Swapping residues in a minibinder for mannose-6-phosphate isomerase

The target is mannose-6-phosphate isomerase from Enterococcus faecium.

Target sequence: MKARADLRRKPRHVKYFPGCSRELLCRCKYFETERICVNKGFSFSVLESSFQVLMCTEGIGGIETPTLTKVLRFNKGDTIFIPAGMGRCHIIGDATLLKIRC

Starting binder sequence: SSEKEEEERKKRKLLAQLDILKRKQEKKLKKMDDSGSGQRMRRSIRAFIKIIDDMKKDVKKNGPPAGSDNLIEAIKEVL

This is the structural model for those sequences.
């Protein structure tokens, strides 16, 4: 029984980049969820096709977007919605995030 | 069978978590000012709620998706 449950569990595939790491947690018909561990910085784009959601699970950080003149700060428990078409965003700090794109 | 029982357990757990996640977004939407400056944000939150609802329907019909263990743990971290 445990062996069959393990067959439905993907091995961890953590990809390392300067200042962050990324791990695909789940991809289904409706959305893709990644864990992003930021220790310096992480950049991504939010295109016109879909919005994205960030959920901070640990730590403290900030996000810069093209439309804000100041860094939007966040900590554990915060959810940040980034509307479609926002463009290039940059996260700073030392935090773990769930990044959901649809 | 115990495989069927385990899948039903995951299904119930995932559906319960999606309900809690949805309510959290609904609370956020309820607190927001309905001014013109917030319409893109409100639209995004509503779209996310709809996606959660569609996923709930799919899970009820087809069971939990591949990778659901990771998703269940991830949602638990934000609740």
């Amino acid at each position: 029984m445990k062996a069959r449950a393990d067959l439905r569990r993907k091995p961890r595939h953590v990809k390392y980049f300067p200042g962050c790491s990324r791990e695909l947690l789940c991809r289904c018909k409706y959305f893709e969820t990644e864990r992003i561990c930021v220790n310096k910085g992480f950049s991504f784009s939010v295109l016109e096709s879909s919005f994205q959601v960030l959920m901070c699970t640990e730590g403290i950080g900030g996000i810069e977007t093209p439309t804000l003149t100041k860094v939007l700060r966040f900590n554990k428990g915060d959810t940040i919605f980034i509307p479609a078409g926002m463009g290039r965003c940059h996260i700073i700090g030392d935090a773990t995030l769930l990044k959901i794109r649809c | 069978s115990s495989e069927k029982e385990e899948e039903e357990r995951k299904k119930r757990k995932l559906l319960a978590q999606l309900d809690i996640l949805k309510r959290k977004q609904e609370k956020k939407l309820k607190k927001m000012d309905d001014s013109g400056s917030g319409q893109r944000m409100r639209r995004s939150i509503r779209a996310f709620i709809k996606i959660i609802d569609d996923m709930k329907k799919d899970v009820k019909k087809n069971g939990p998706p591949a990778g659901s263990d990771n998703l269940i743990e991830a949602i638990k971290e934000v609740l």

All structures and binding changes here are computed predictions, unconfirmed by measurement.

1. Problem: The starting binder is the first baseline. Its M55, in helix 2, rests against target Y30 and F31. In which direction does M55I push predicted binding? Solution: Downward, so the baseline stands. Isoleucine still meets both rings, but binder I51 loses touch with target Y30. A shorter side chain that branches near the backbone probably fits this aromatic patch less well.

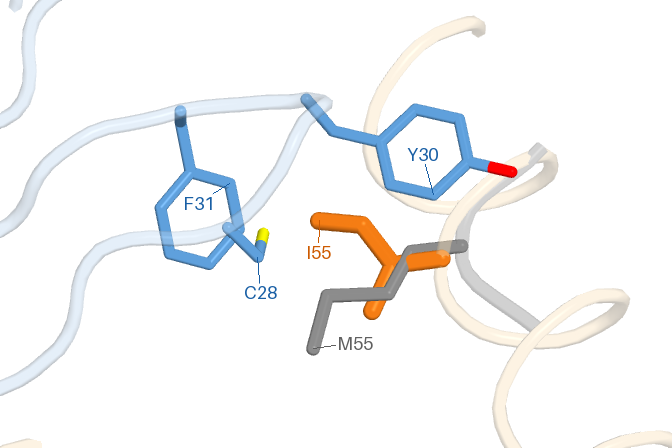
Binder swap M55I, with the old side chain in gray, the new one in orange and target C28, Y30 and F31 in blue. The close-ups each come from a single predicted structure, whose polar contacts are dashed; the description keeps to bonds found in a majority of the models.

2. Problem: Binder M41, in helix 2, lies against target F81. Does M41Q impair binding to the target? Solution: Yes, predicted binding is severely impaired, and methionine stays. Glutamine hydrogen-bonds to the backbone of target T79, and the binder shifts. Binder K28 and S44 find new contacts, but L21 leaves target M55, and binder Q25 and K28 leave target F81. A polar amide seems a poor substitute for nonpolar packing on F81.

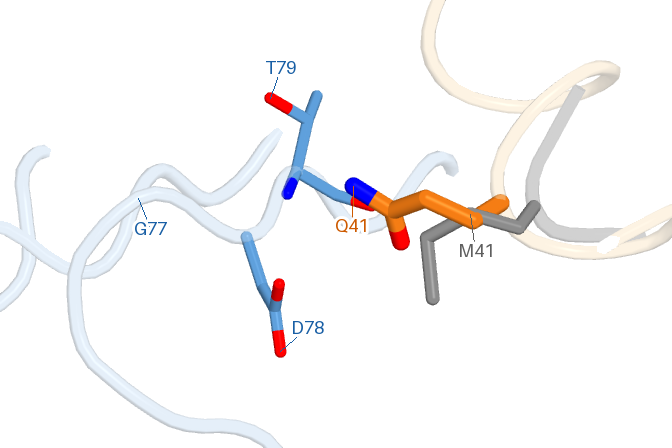
Binder swap M41Q near target G77, D78 and T79, with the old binder laid onto the new pose.

3. Problem: M41Y replaces the same binder methionine beside target F81. Does this design gain or lose affinity compared with the baseline? Solution: Neither; predicted affinity is conserved, and the swap is not kept. Tyrosine holds the contact with target F81 and also reaches P83. Its ring plausibly supplies the nonpolar surface that methionine offers and glutamine lacks.

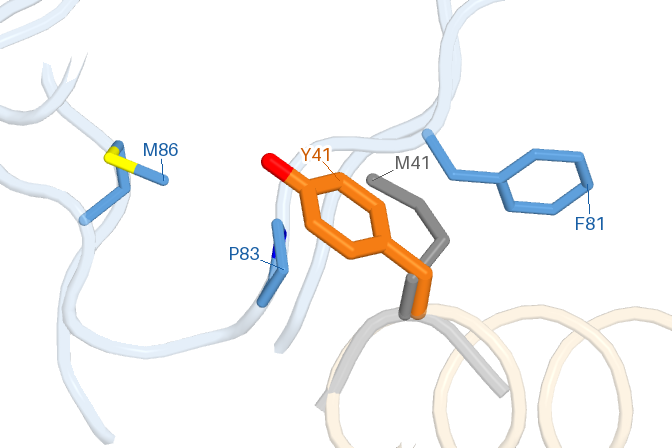
Binder swap M41Y with target F81, P83 and M86.

4. Problem: Binder D58, in helix 2, touches target Y30. Assume D58R is introduced. Is binding predicted to drop? Solution: Yes, sharply, so aspartate remains. This design cannot be placed reliably on the target, which leaves no contacts to interpret. The reversed charge or the added length could be responsible.

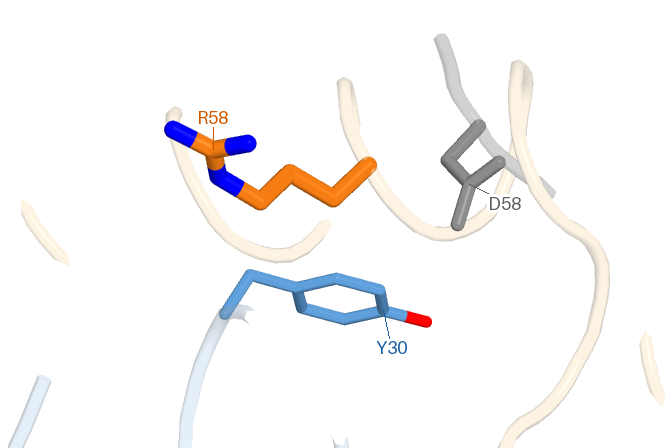
Binder swap D58R with target Y30.

5. Problem: Binder N70, in helix 3, sits against target L25 and hydrogen-bonds to its backbone. Rank N70M against the baseline: which is expected to bind more strongly? Solution: The baseline is predicted to be stronger and is retained. Methionine still touches target L25, but the hydrogen bond is gone. That loss may contribute, as may the cost of holding a flexible side chain still.

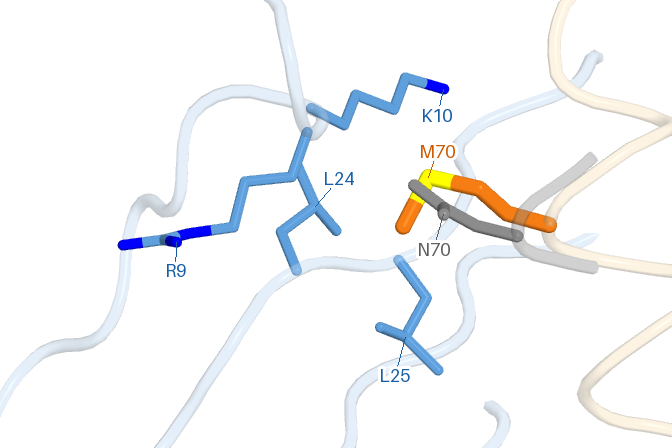
Binder swap N70M with target R9, K10, L24 and L25.

6. Problem: Binder E77, in helix 3, forms a salt bridge with target R35 and touches T57. In which direction does E77P push predicted binding? Solution: Upward, and this design becomes the baseline. Proline gives up the salt bridge but stays on target T57, while binder V78 gains contact with target T57 and G77. Proline often disrupts helices, but so near the chain's end its rigid ring may help settle the neighboring valine onto the target.

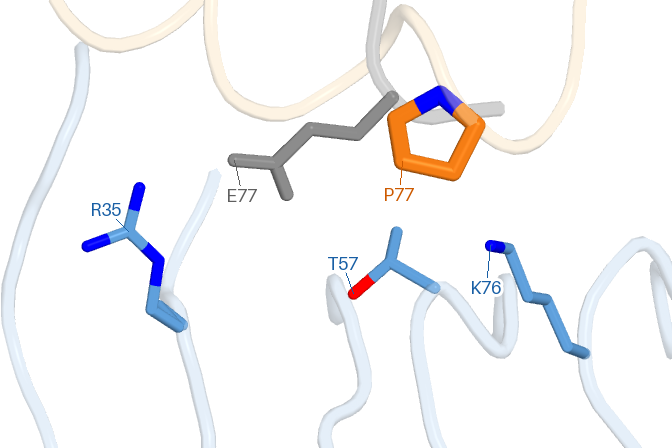
Binder swap E77P with target R35, T57 and K76.

7. Problem: In the E77P baseline, binder N70 touches target L25 without the earlier hydrogen bond. Does N70L impair binding? Solution: No; predicted binding is left intact, and the baseline is unchanged. Leucine also lies against target L25. It may fare differently from methionine because this baseline has no hydrogen bond there to lose, or because its shape fits better. The differing baselines leave that open.

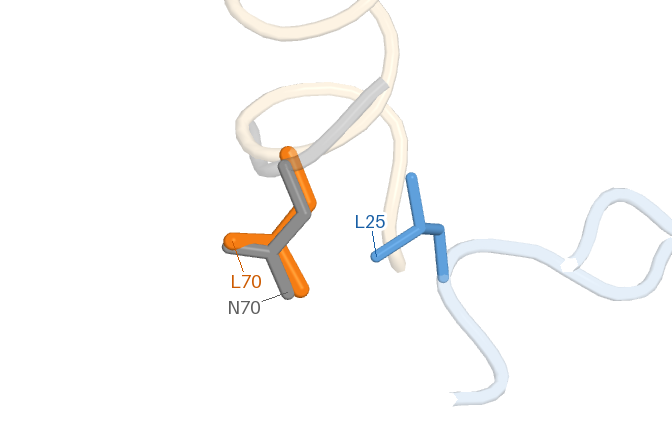
Binder swap N70L with target L25.

8. Problem: D58N puts a neutral amide in place of the binder's helix 2 aspartate, which contacts target Y30. Does the design gain or lose affinity? Solution: It loses a great deal of predicted affinity and is set aside. Asparagine touches target Y30 and F31, but binder Q25 and K28 come off target F81, and K28 loses its hydrogen bond to the target T79 backbone. Since both arginine and the similarly sized asparagine do badly, the negative charge probably matters, though the local contacts do not show why.

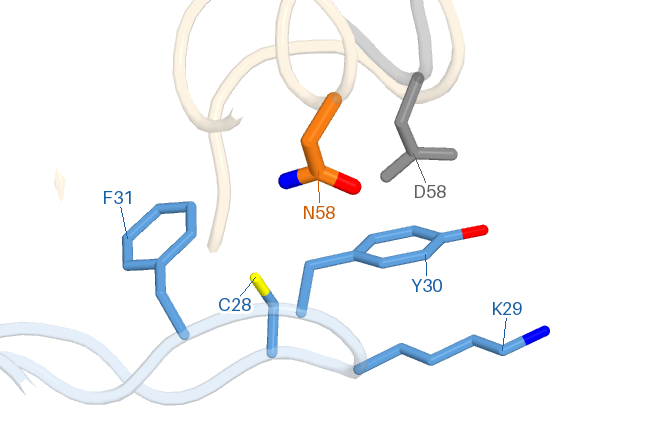
Binder swap D58N with target C28, K29, Y30 and F31.

9. Problem: Binder I45, in helix 2, leans on target F81. If I45V is introduced, is binding predicted to drop? Solution: No, it is predicted to stay level, and isoleucine is kept. Valine is one carbon smaller yet still reaches target F81, which suggests that the extra carbon contributes little.

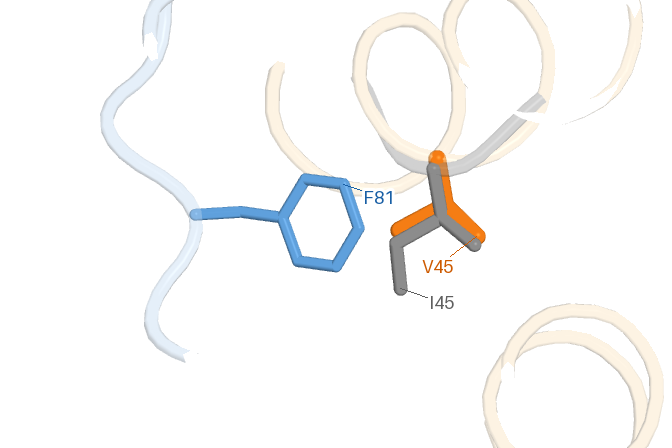
Binder swap I45V with target F81.

10. Problem: M55F replaces the binder's helix 2 methionine that meets target Y30 and F31. Which is expected to bind more strongly, this design or the baseline? Solution: The design is predicted to be stronger, so the baseline now carries E77P+M55F. Phenylalanine keeps both aromatic neighbors and also reaches target C28. Its broad, flat ring probably fills this patch more fully than methionine or the compact isoleucine can.

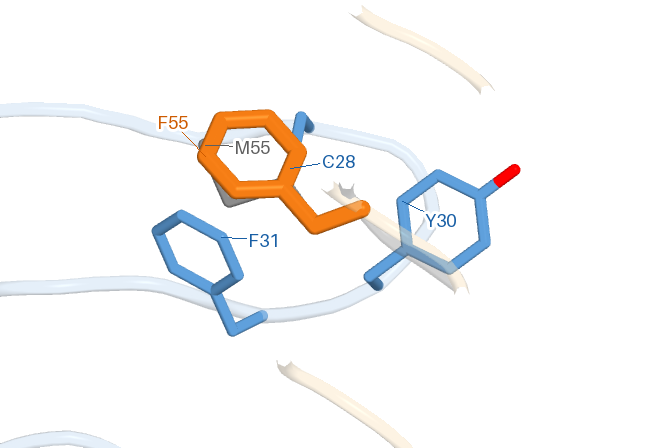
Binder swap M55F with target C28, Y30 and F31.

11. Problem: Binder P77, near the end of helix 3, rests on target T57. In which direction does P77K push predicted binding? Solution: Downward, and proline stays. Lysine still touches target T57, but helix 3 loses contacts elsewhere: binder I75 with target L98, binder V78 with target G77, and the hydrogen bond from binder N70 to the target L25 backbone, which is present again in this baseline. Proline's value seems to lie in positioning the residues around it.

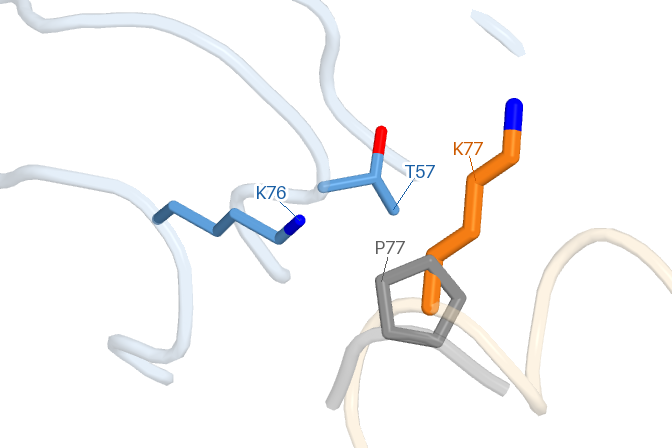
Binder swap P77K with target T57 and K76.

12. Problem: Binder K28, in helix 1, lies along target F81 and hydrogen-bonds to the target T79 backbone. Does K28R impair binding? Solution: No; modelled binding is about the same, and lysine is retained. Arginine stays against target F81 without the hydrogen bond. That bond appears dispensable, at least when a long, positively charged side chain still covers the ring.

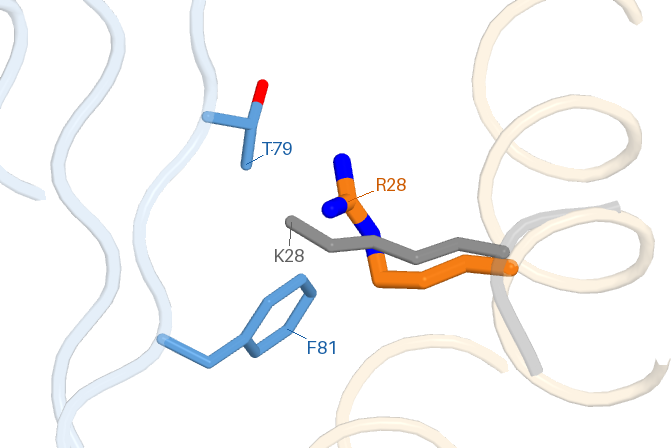
Binder swap K28R with target T79 and F81.

13. Problem: P77L puts leucine in place of the binder proline beside target T57. Does the design gain or lose affinity compared with the baseline? Solution: It loses predicted affinity and is dropped. Leucine touches target T57, but binder N70, I75 and V78 lose the same contacts as with lysine. Acidic, basic and nonpolar alternatives all trail proline, which points to its backbone constraint more than to hydrophobicity or the removal of a charge.

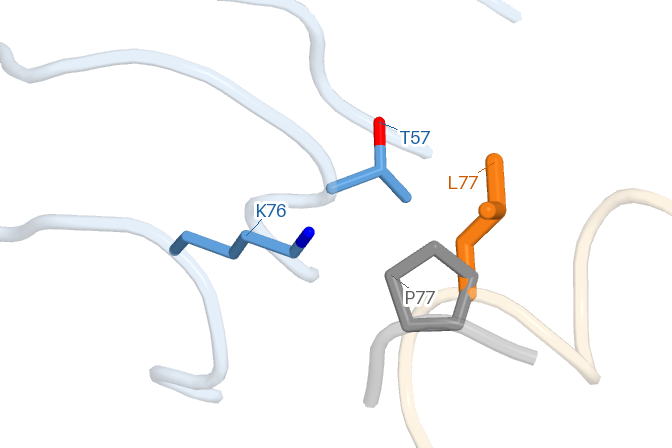
Binder swap P77L with target T57 and K76.

14. Problem: Binder G67, in the loop before helix 3, only grazes target L25 and C26. Assume G67I is introduced. Is binding predicted to drop? Solution: Yes, it is predicted to drop, so glycine remains. Isoleucine settles against target C26, and binder D58 gains a hydrogen bond to target Y30. However, binder F55 leaves target C28 and binder L71 leaves target T33. A bulkier, less flexible loop may disturb the packing nearby.

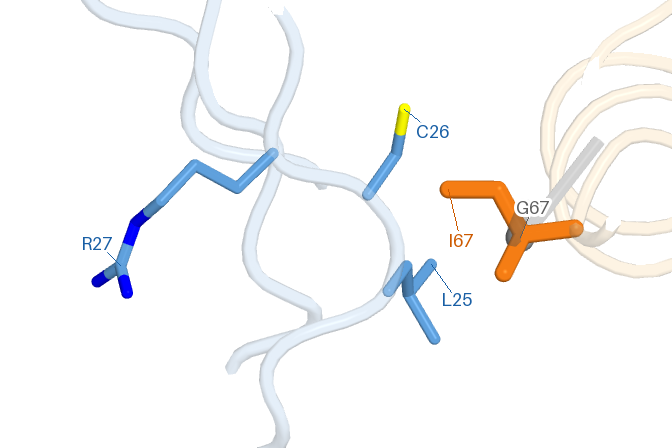
Binder swap G67I with target L25, C26 and R27.

15. Problem: Binder R40, in helix 2, touches target P83 and hydrogen-bonds to the target A84 backbone. Rank R40E against the baseline: which is expected to bind more strongly? Solution: Neither; they look equivalent in the prediction, and arginine stays. Glutamate keeps the contact with target P83 and loses the hydrogen bond. Neither that bond nor the positive charge seems important.

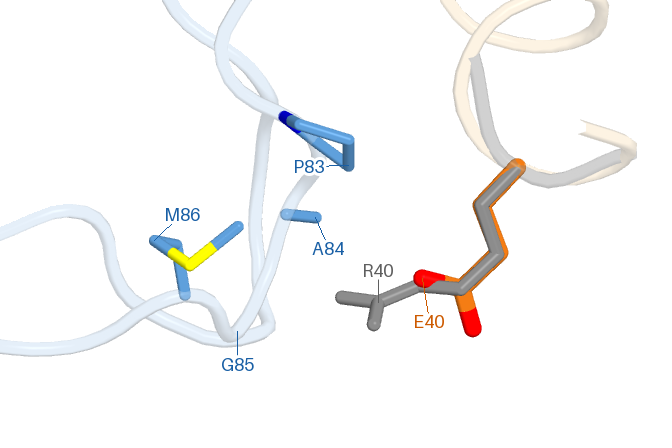
Binder swap R40E with target P83, A84, G85 and M86.

16. Problem: R40F puts an aromatic ring where the same binder arginine meets target P83 and A84. In which direction does it push predicted binding? Solution: Nowhere; it stays put, as does the baseline. Phenylalanine lies against target P83 with no hydrogen bond to A84. Basic, acidic and aromatic side chains perform alike, suggesting a tolerant position.

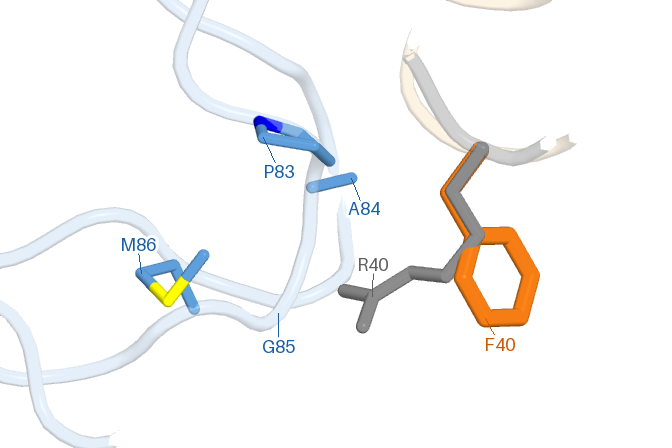
Binder swap R40F with target P83, A84, G85 and M86.

The best design overall is E77P+M55F. It is predicted to bind far better than the starting binder, and its interface is modelled with confidence.

Final binder sequence: SSEKEEEERKKRKLLAQLDILKRKQEKKLKKMDDSGSGQRMRRSIRAFIKIIDDFKKDVKKNGPPAGSDNLIEAIKPVL

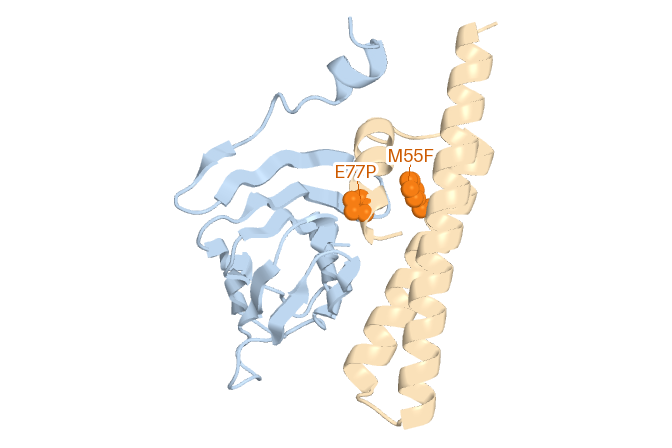
The whole final complex, with the target in pale blue, the binder in pale orange and the side chains from E77P+M55F as orange spheres.

The predictions favor a binder that covers the target's aromatic patches with well-fitted, largely nonpolar side chains. At target C28, Y30 and F31, binder position 55 does best with phenylalanine, followed by methionine and then isoleucine. Nearby position 58 favors aspartate, with large penalties for asparagine or arginine. At target F81, binder position 41 favors methionine or tyrosine, 45 accepts isoleucine or valine, and 28 accepts lysine or arginine. Binder F48 spans target F51, V53, M55, F81 and I100, and binder I51 meets target Y30, F51 and C102. Both look central, but neither is tested by a swap.

Along helix 3, the predictions favor proline at binder position 77, with V78 against target T57 and G77, even at the price of a salt bridge. Binder position 70 accepts asparagine or leucine, and position 40 tolerates varied chemistry. The swaps to avoid, on these predictions, are those that remove the charge at 58, put glutamine at 41, replace proline at 77 or crowd the loop at 67 with isoleucine. Methionine at 70 is also disfavored, at least in the starting binder.